# Fitting an antibody to a histidine kinase's helical face

How can one binder satisfy greasy, polar and oppositely charged groups at once? That is the problem posed by this site on a signal transduction histidine kinase dimerisation/phosphoacceptor domain-containing protein from an Acidobacteriota bacterium. Its helices present alanines and leucines among asparagines, glutamates and arginines.

Target: MIAHHRSERLQVPDTRDVERLFHQLNNQLGIVLANAELLEVRAADDAARARAAQVVSSALDAMATAREIRKLTGPSNE

Starting antibody Fv: VH: QVQLVQSGAEVKKPGSSVKVSCKASGGTDDSLSTHWVRQAPGQGLEWIGRIIPIIDLTNYNQKFKGRATITADKSTSTAYMELSSLRSEDTAVYYCARSYPGGYDDVEYWGQGTLVTVSS VL: QIQLTQSPSSLSASVGDRVTITCSASSSRYPMYWYQQKPGKAPKAWIYYTDELASGVPSRFSGSGSGTDYTLTISSLQPEDFATYYCQQEDKLRWTFGGGTKVEIK

HC and LC mark the binder's heavy and light chain residues, and unprefixed residues are the target's. Numbering is sequential along each chain. Every structure and outcome here is computed, not measured in a lab.

## The heavy chain loops

Round 1. With HC L57V, is binding tightened or loosened?

Prediction: Seemingly neither. Valine rests against L38 as leucine does, suggesting that a shorter hydrophobic side chain serves equally well. Elsewhere, R67 trades a hydrogen bond to the HC Y104 backbone for a salt bridge with LC D51. The start remains the best design so far.

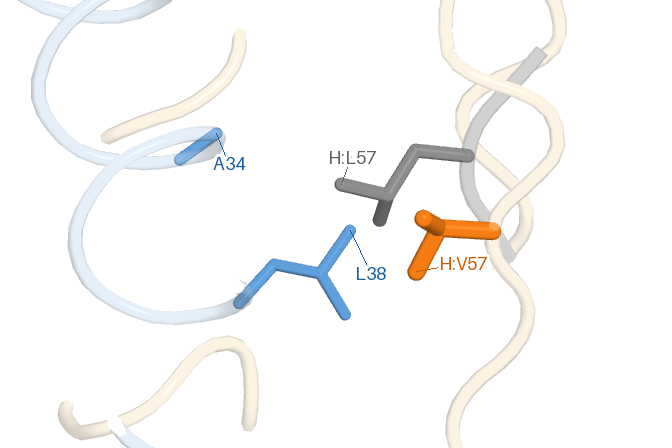
HC L57V near A34 and L38, with the old side chain gray, the new one orange and target residues blue. Throughout, dashed lines are the polar contacts of just the one model drawn; a bond that most other predictions lack is treated as absent in the text.

Round 2. Is the variant with HC D105N and LC R29L a stronger binder than the best design so far?

Prediction: No, weaker. HC D105 lies against H23 and hydrogen-bonds to it, while LC R29 has no steady partner. Both edits remove a charge, but the variant cannot be placed reliably, so the cause is unclear.

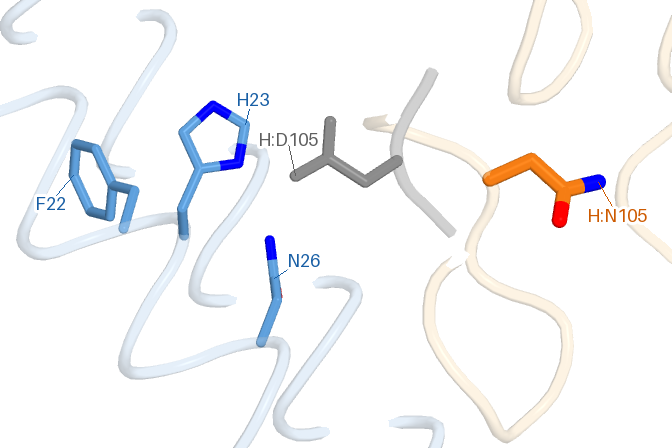
HC D105N near F22, H23 and N26.

Round 3. If built, would the HC S31R variant beat the best design so far?

Prediction: Probably not; it would fall short. The serine hydrogen-bonds to N27. Arginine may be too long for this close polar contact, though there is no dependable pose to confirm that.

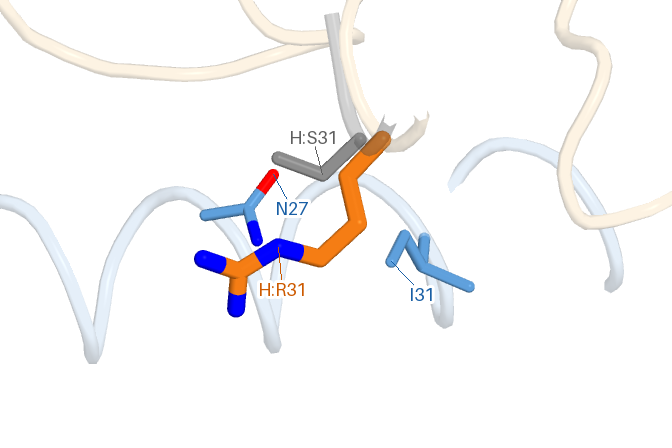
HC S31R near N27 and I31.

## The light chain and the target's charged patches

Round 4. Does the antibody bind better with LC Y49A and LC E52R?

Prediction: No, worse. LC Y49 leans on R67, and LC E52 forms a salt bridge with it. The variant's placement is uncertain, but removing the ring and reversing the charge could each make R67 a poorer neighbor.

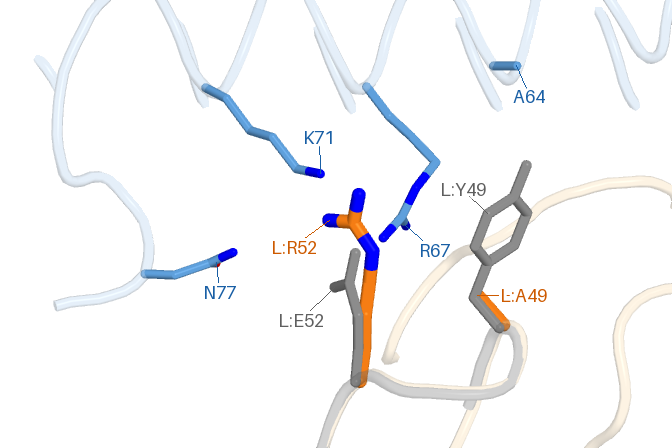
LC E52R and LC Y49A, overlaid on the earlier pose, near A64, R67, K71 and N77.

Round 5. In brief, what is the expected effect of HC I55F with LC L93N?

Prediction: Diminished binding. HC I55 contacts I31, while LC L93 meets A34 and hydrogen-bonds to E37 through its backbone. Added bulk or added polarity could upset these nonpolar contacts, and no trustworthy pose separates the two.

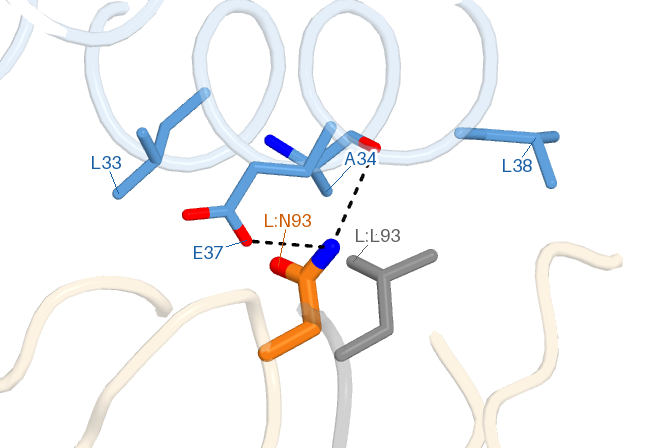
LC L93N near L33, A34, E37 and L38.

Round 6. With HC P101A and LC K92I, is binding tightened or loosened?

Prediction: Tightened, by the look of it. LC I92 gives up lysine's salt bridge with E40 to nestle against A34, E37 and L38, its backbone hydrogen-bonding to E37. HC A101 exchanges proline's contacts with G30 and I31 for a backbone hydrogen bond to N27. Covering nonpolar surface plausibly repays the lost charge pair, though either edit may be responsible. Both carry forward.

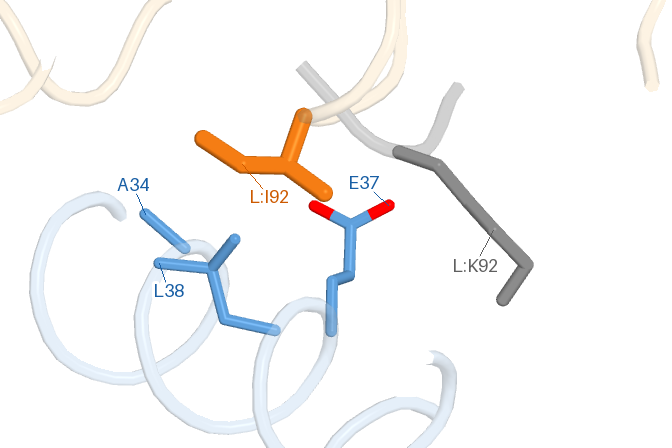
LC K92I near A34, E37 and L38, with the old binder overlaid on the new pose.

Round 7. Is the variant with HC I54V and LC R29T stronger than the best design so far?

Prediction: No, far weaker. LC R29, initially idle, now pairs with E40 and stretches over V56 and L60, while HC I54 contacts I31. Threonine lacks arginine's charge and reach, and valine trims the other contact. Either could matter, as no convincing pose emerges.

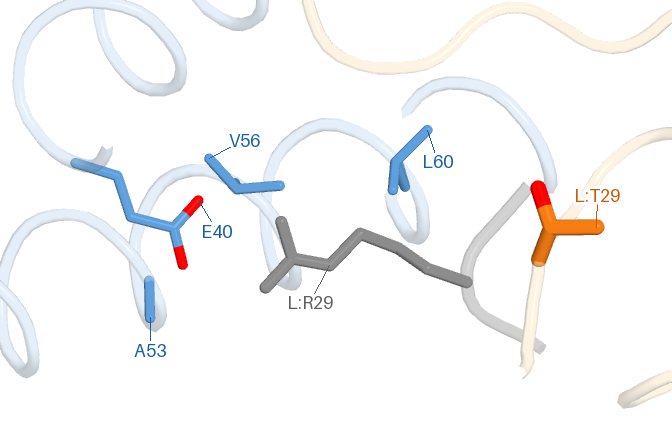
LC R29T, overlaid on the earlier pose, near E40, A53, V56 and L60.

## The helix from G30 to R42

Round 8. If built, would the HC G102F variant beat the best design so far?

Prediction: Most likely, yes. Glycine only grazes N27, G30 and M63, whereas phenylalanine settles onto G30, L33 and A34. The small G30 and A34 presumably leave room for a ring, whose burial seems to outweigh lost hydrogen bonds to N26 and N27. The edit is kept.

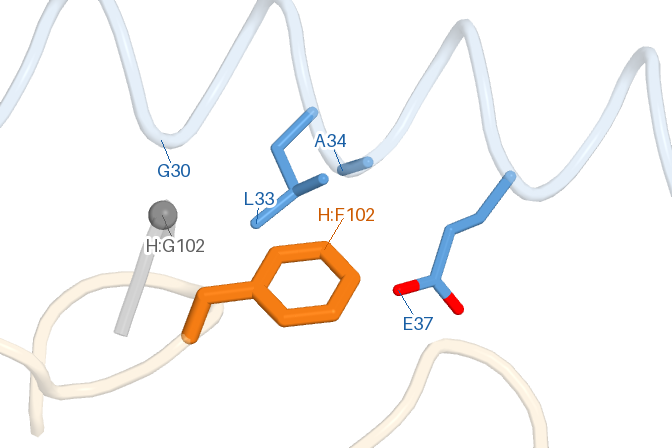
HC G102F near G30, L33, A34 and E37, with the old binder overlaid on the new pose.

Round 9. Does the antibody bind better with HC L57E and HC A101P?

Prediction: Yes, better. Glutamate keeps leucine's contact with L38 and adds a salt bridge to R42, a natural fit for a carbon stem with an acidic tip. The restored proline, like alanine, only skims the helix, which points tentatively to the glutamate. Both edits carry forward.

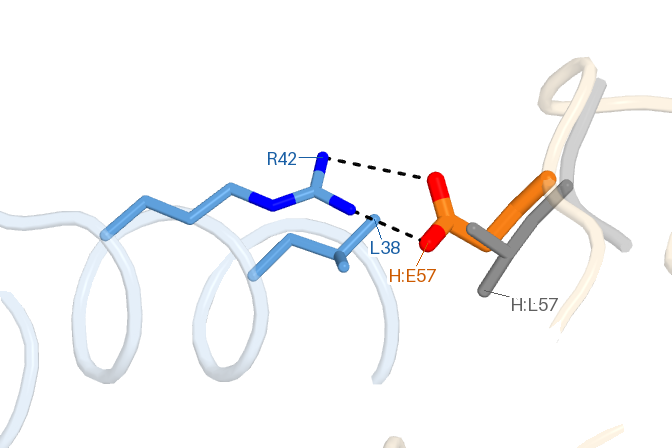
HC L57E near L38 and R42.

## Around R67 and R70

Round 10. What is the expected effect of LC R29V with LC E52W?

Prediction: Greatly diminished binding. LC R29 now forms salt bridges with E37 and E40 besides touching V56 and L60, and LC E52 pairs with R67 and R70. The variant has no reliable placement, but neither replacement can supply those charges.

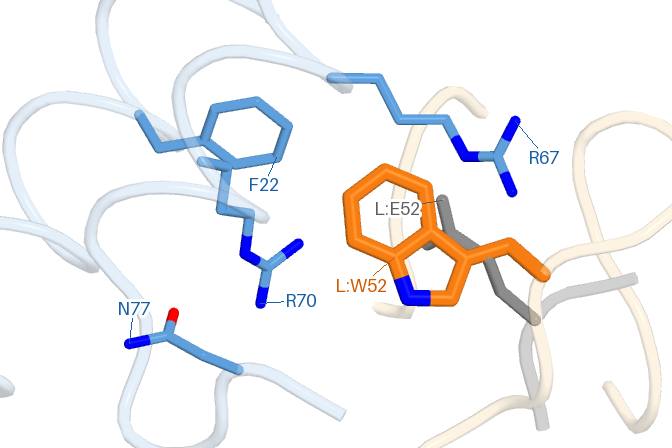
LC E52W near F22, R67, R70 and N77.

Round 11. With LC E52N and LC L93N, is binding tightened or loosened?

Prediction: Loosened a great deal, by the look of it. Shorter and neutral, LC N52 merely brushes R67 and R70, and LC N93 loses leucine's faint contact with V41. The missing salt bridges are the likelier cause, although LC L93N also appears in the weaker variant of round 5.

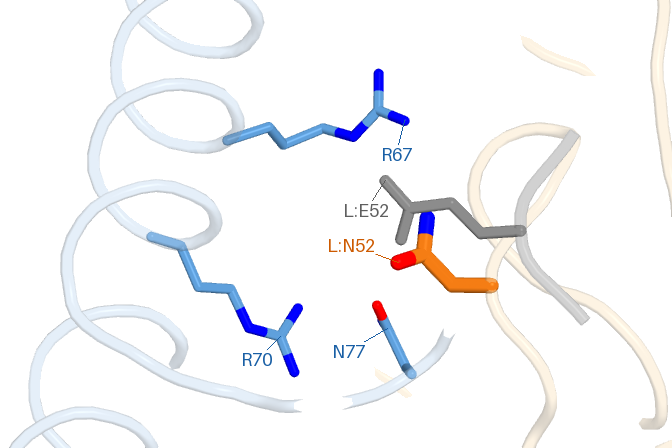
LC E52N near R67, R70 and N77.

## Around L38

Round 12. Is the variant with HC I54P and HC E57Y stronger than the best design so far?

Prediction: No, far weaker. Tyrosine retains the L38 contact but loses the bridge to R42. Proline loses a light touch on I31 and may distort its loop. The pose also shifts, parting LC R29 from E37 and LC E52 from R70.

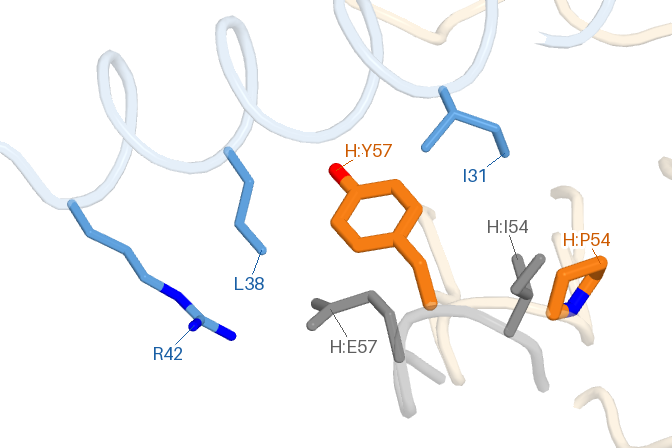
HC E57Y and HC I54P near I31, L38 and R42.

Round 13. If built, would a variant with HC P101S and LC I92K beat the best design so far?

Prediction: Probably not; it would fall short. Serine adds a hydrogen bond to N27, and lysine regains E40 but leaves A34 and L38. In the shifted pose, HC F102 slides from L33 and A34 onto I31. As in round 6, nonpolar coverage seems worth more than this salt bridge, though neither edit is isolated.

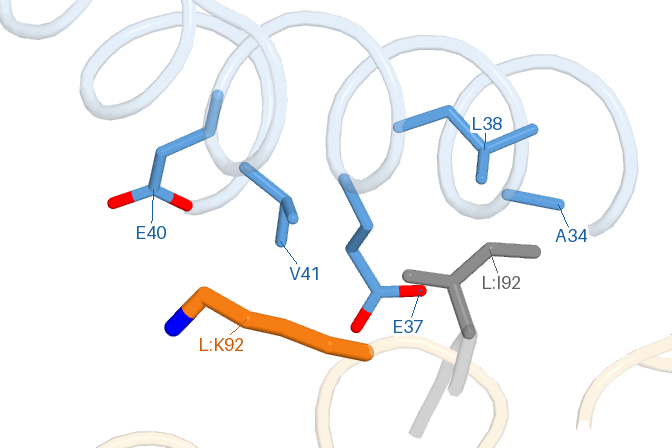
LC I92K near A34, E37, L38, E40 and V41.

Round 14. Does the antibody bind better with HC E57L?

Prediction: No, worse. Leucine still meets L38 but cannot pair with R42. This lone reversal isolates the glutamate's value and suggests why leucine and valine tie in round 1: neither offers a charge.

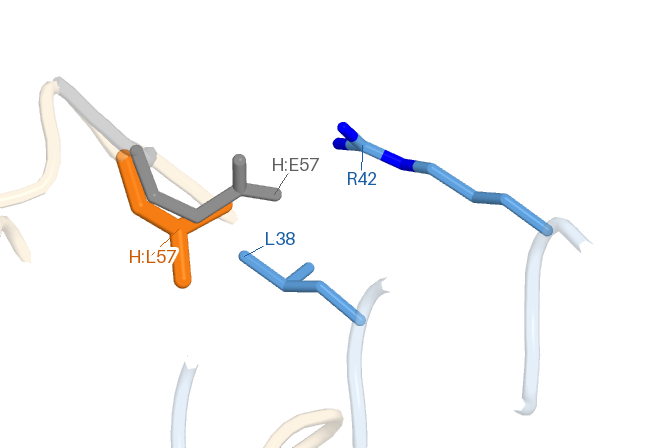
HC E57L near L38 and R42.

## The HC CDR3 loop and its neighbors

Round 15. What is the expected effect of HC I55F with HC Y104A?

Prediction: Greatly diminished binding. Alanine keeps the backbone hydrogen bond to R67 and picks up N26, but loses tyrosine's contact with M63. Phenylalanine presses on I31 and N35, which isoleucine only grazes. Losing the tyrosine ring may be costly, but so may HC I55F, which also features in round 5.

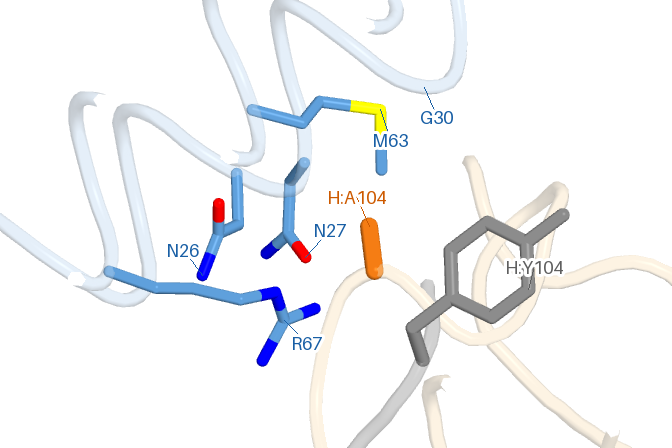
HC Y104A near N26, N27, G30, M63 and R67.

Round 16. With HC P101L and LC Y30I, is binding tightened or loosened?

Prediction: Much loosened, it appears. Leucine sits more fully on G30 and I31, but isoleucine loses tyrosine's hydrogen bond and close contact with E37. The pose moves, and LC R29 lets go of E37, E40 and V56. Either edit might drive that movement.

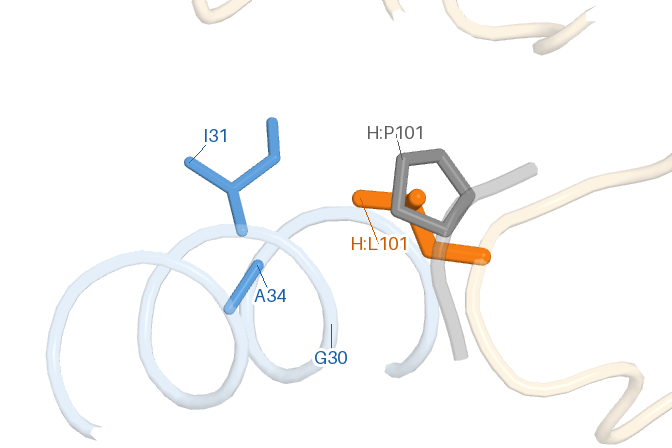
HC P101L near G30, I31 and A34.

Round 17. Is the variant with HC Y100L and LC Y30F stronger than the best design so far?

Prediction: No, far weaker. Leucine preserves the N27 contact, but phenylalanine, lacking a hydroxyl, no longer holds E37. LC R29 also loses E40, V56 and L60. Together with round 16, this suggests that LC Y30 steadies its loop, although it is never edited alone.

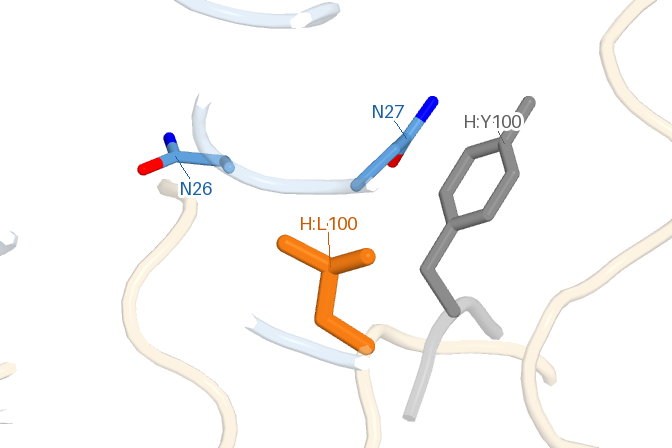
HC Y100L near N26 and N27.

## The whole interface

The best design overall comes from round 9 and differs from the start by HC L57E, HC G102F and LC K92I. It is predicted to bind far better than the start, with moderate confidence in the modelled interface.

Final design: VH: QVQLVQSGAEVKKPGSSVKVSCKASGGTDDSLSTHWVRQAPGQGLEWIGRIIPIIDETNYNQKFKGRATITADKSTSTAYMELSSLRSEDTAVYYCARSYPFGYDDVEYWGQGTLVTVSS VL: QIQLTQSPSSLSASVGDRVTITCSASSSRYPMYWYQQKPGKAPKAWIYYTDELASGVPSRFSGSGSGTDYTLTISSLQPEDFATYYCQQEDILRWTFGGGTKVEIK

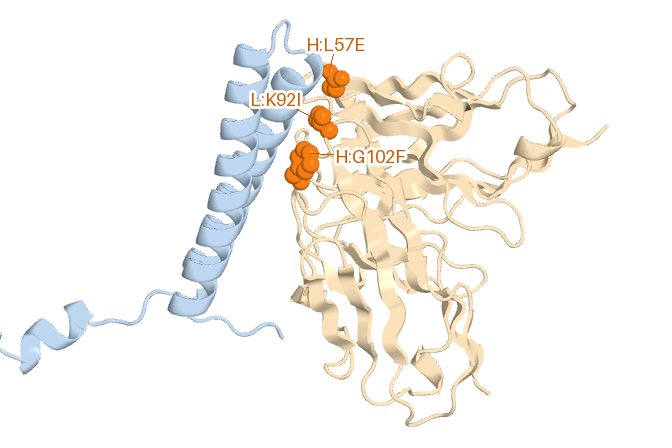
The final complex, with the target pale blue, the binder pale orange and side chains that differ from the start as orange spheres.

The predictions favor a hydrophobic center flanked by matched charges. Single edits support a large nonpolar ring at HC 102, over L33 and A34, and an acid at HC 57 that lies along L38 and reaches R42.

Paired edits, less decisively, favor a branched hydrophobe at LC 92, arginine at LC 29 for E37 and E40, and glutamate at LC 52 for R67 and R70. They also favor tyrosines at LC 30, for its hydroxyl bond to E37, and at HC 104, against M63. The models argue for keeping HC 31 small, and against neutralizing or reversing these charges, stripping these tyrosines, or trading central nonpolar contacts for polar ones.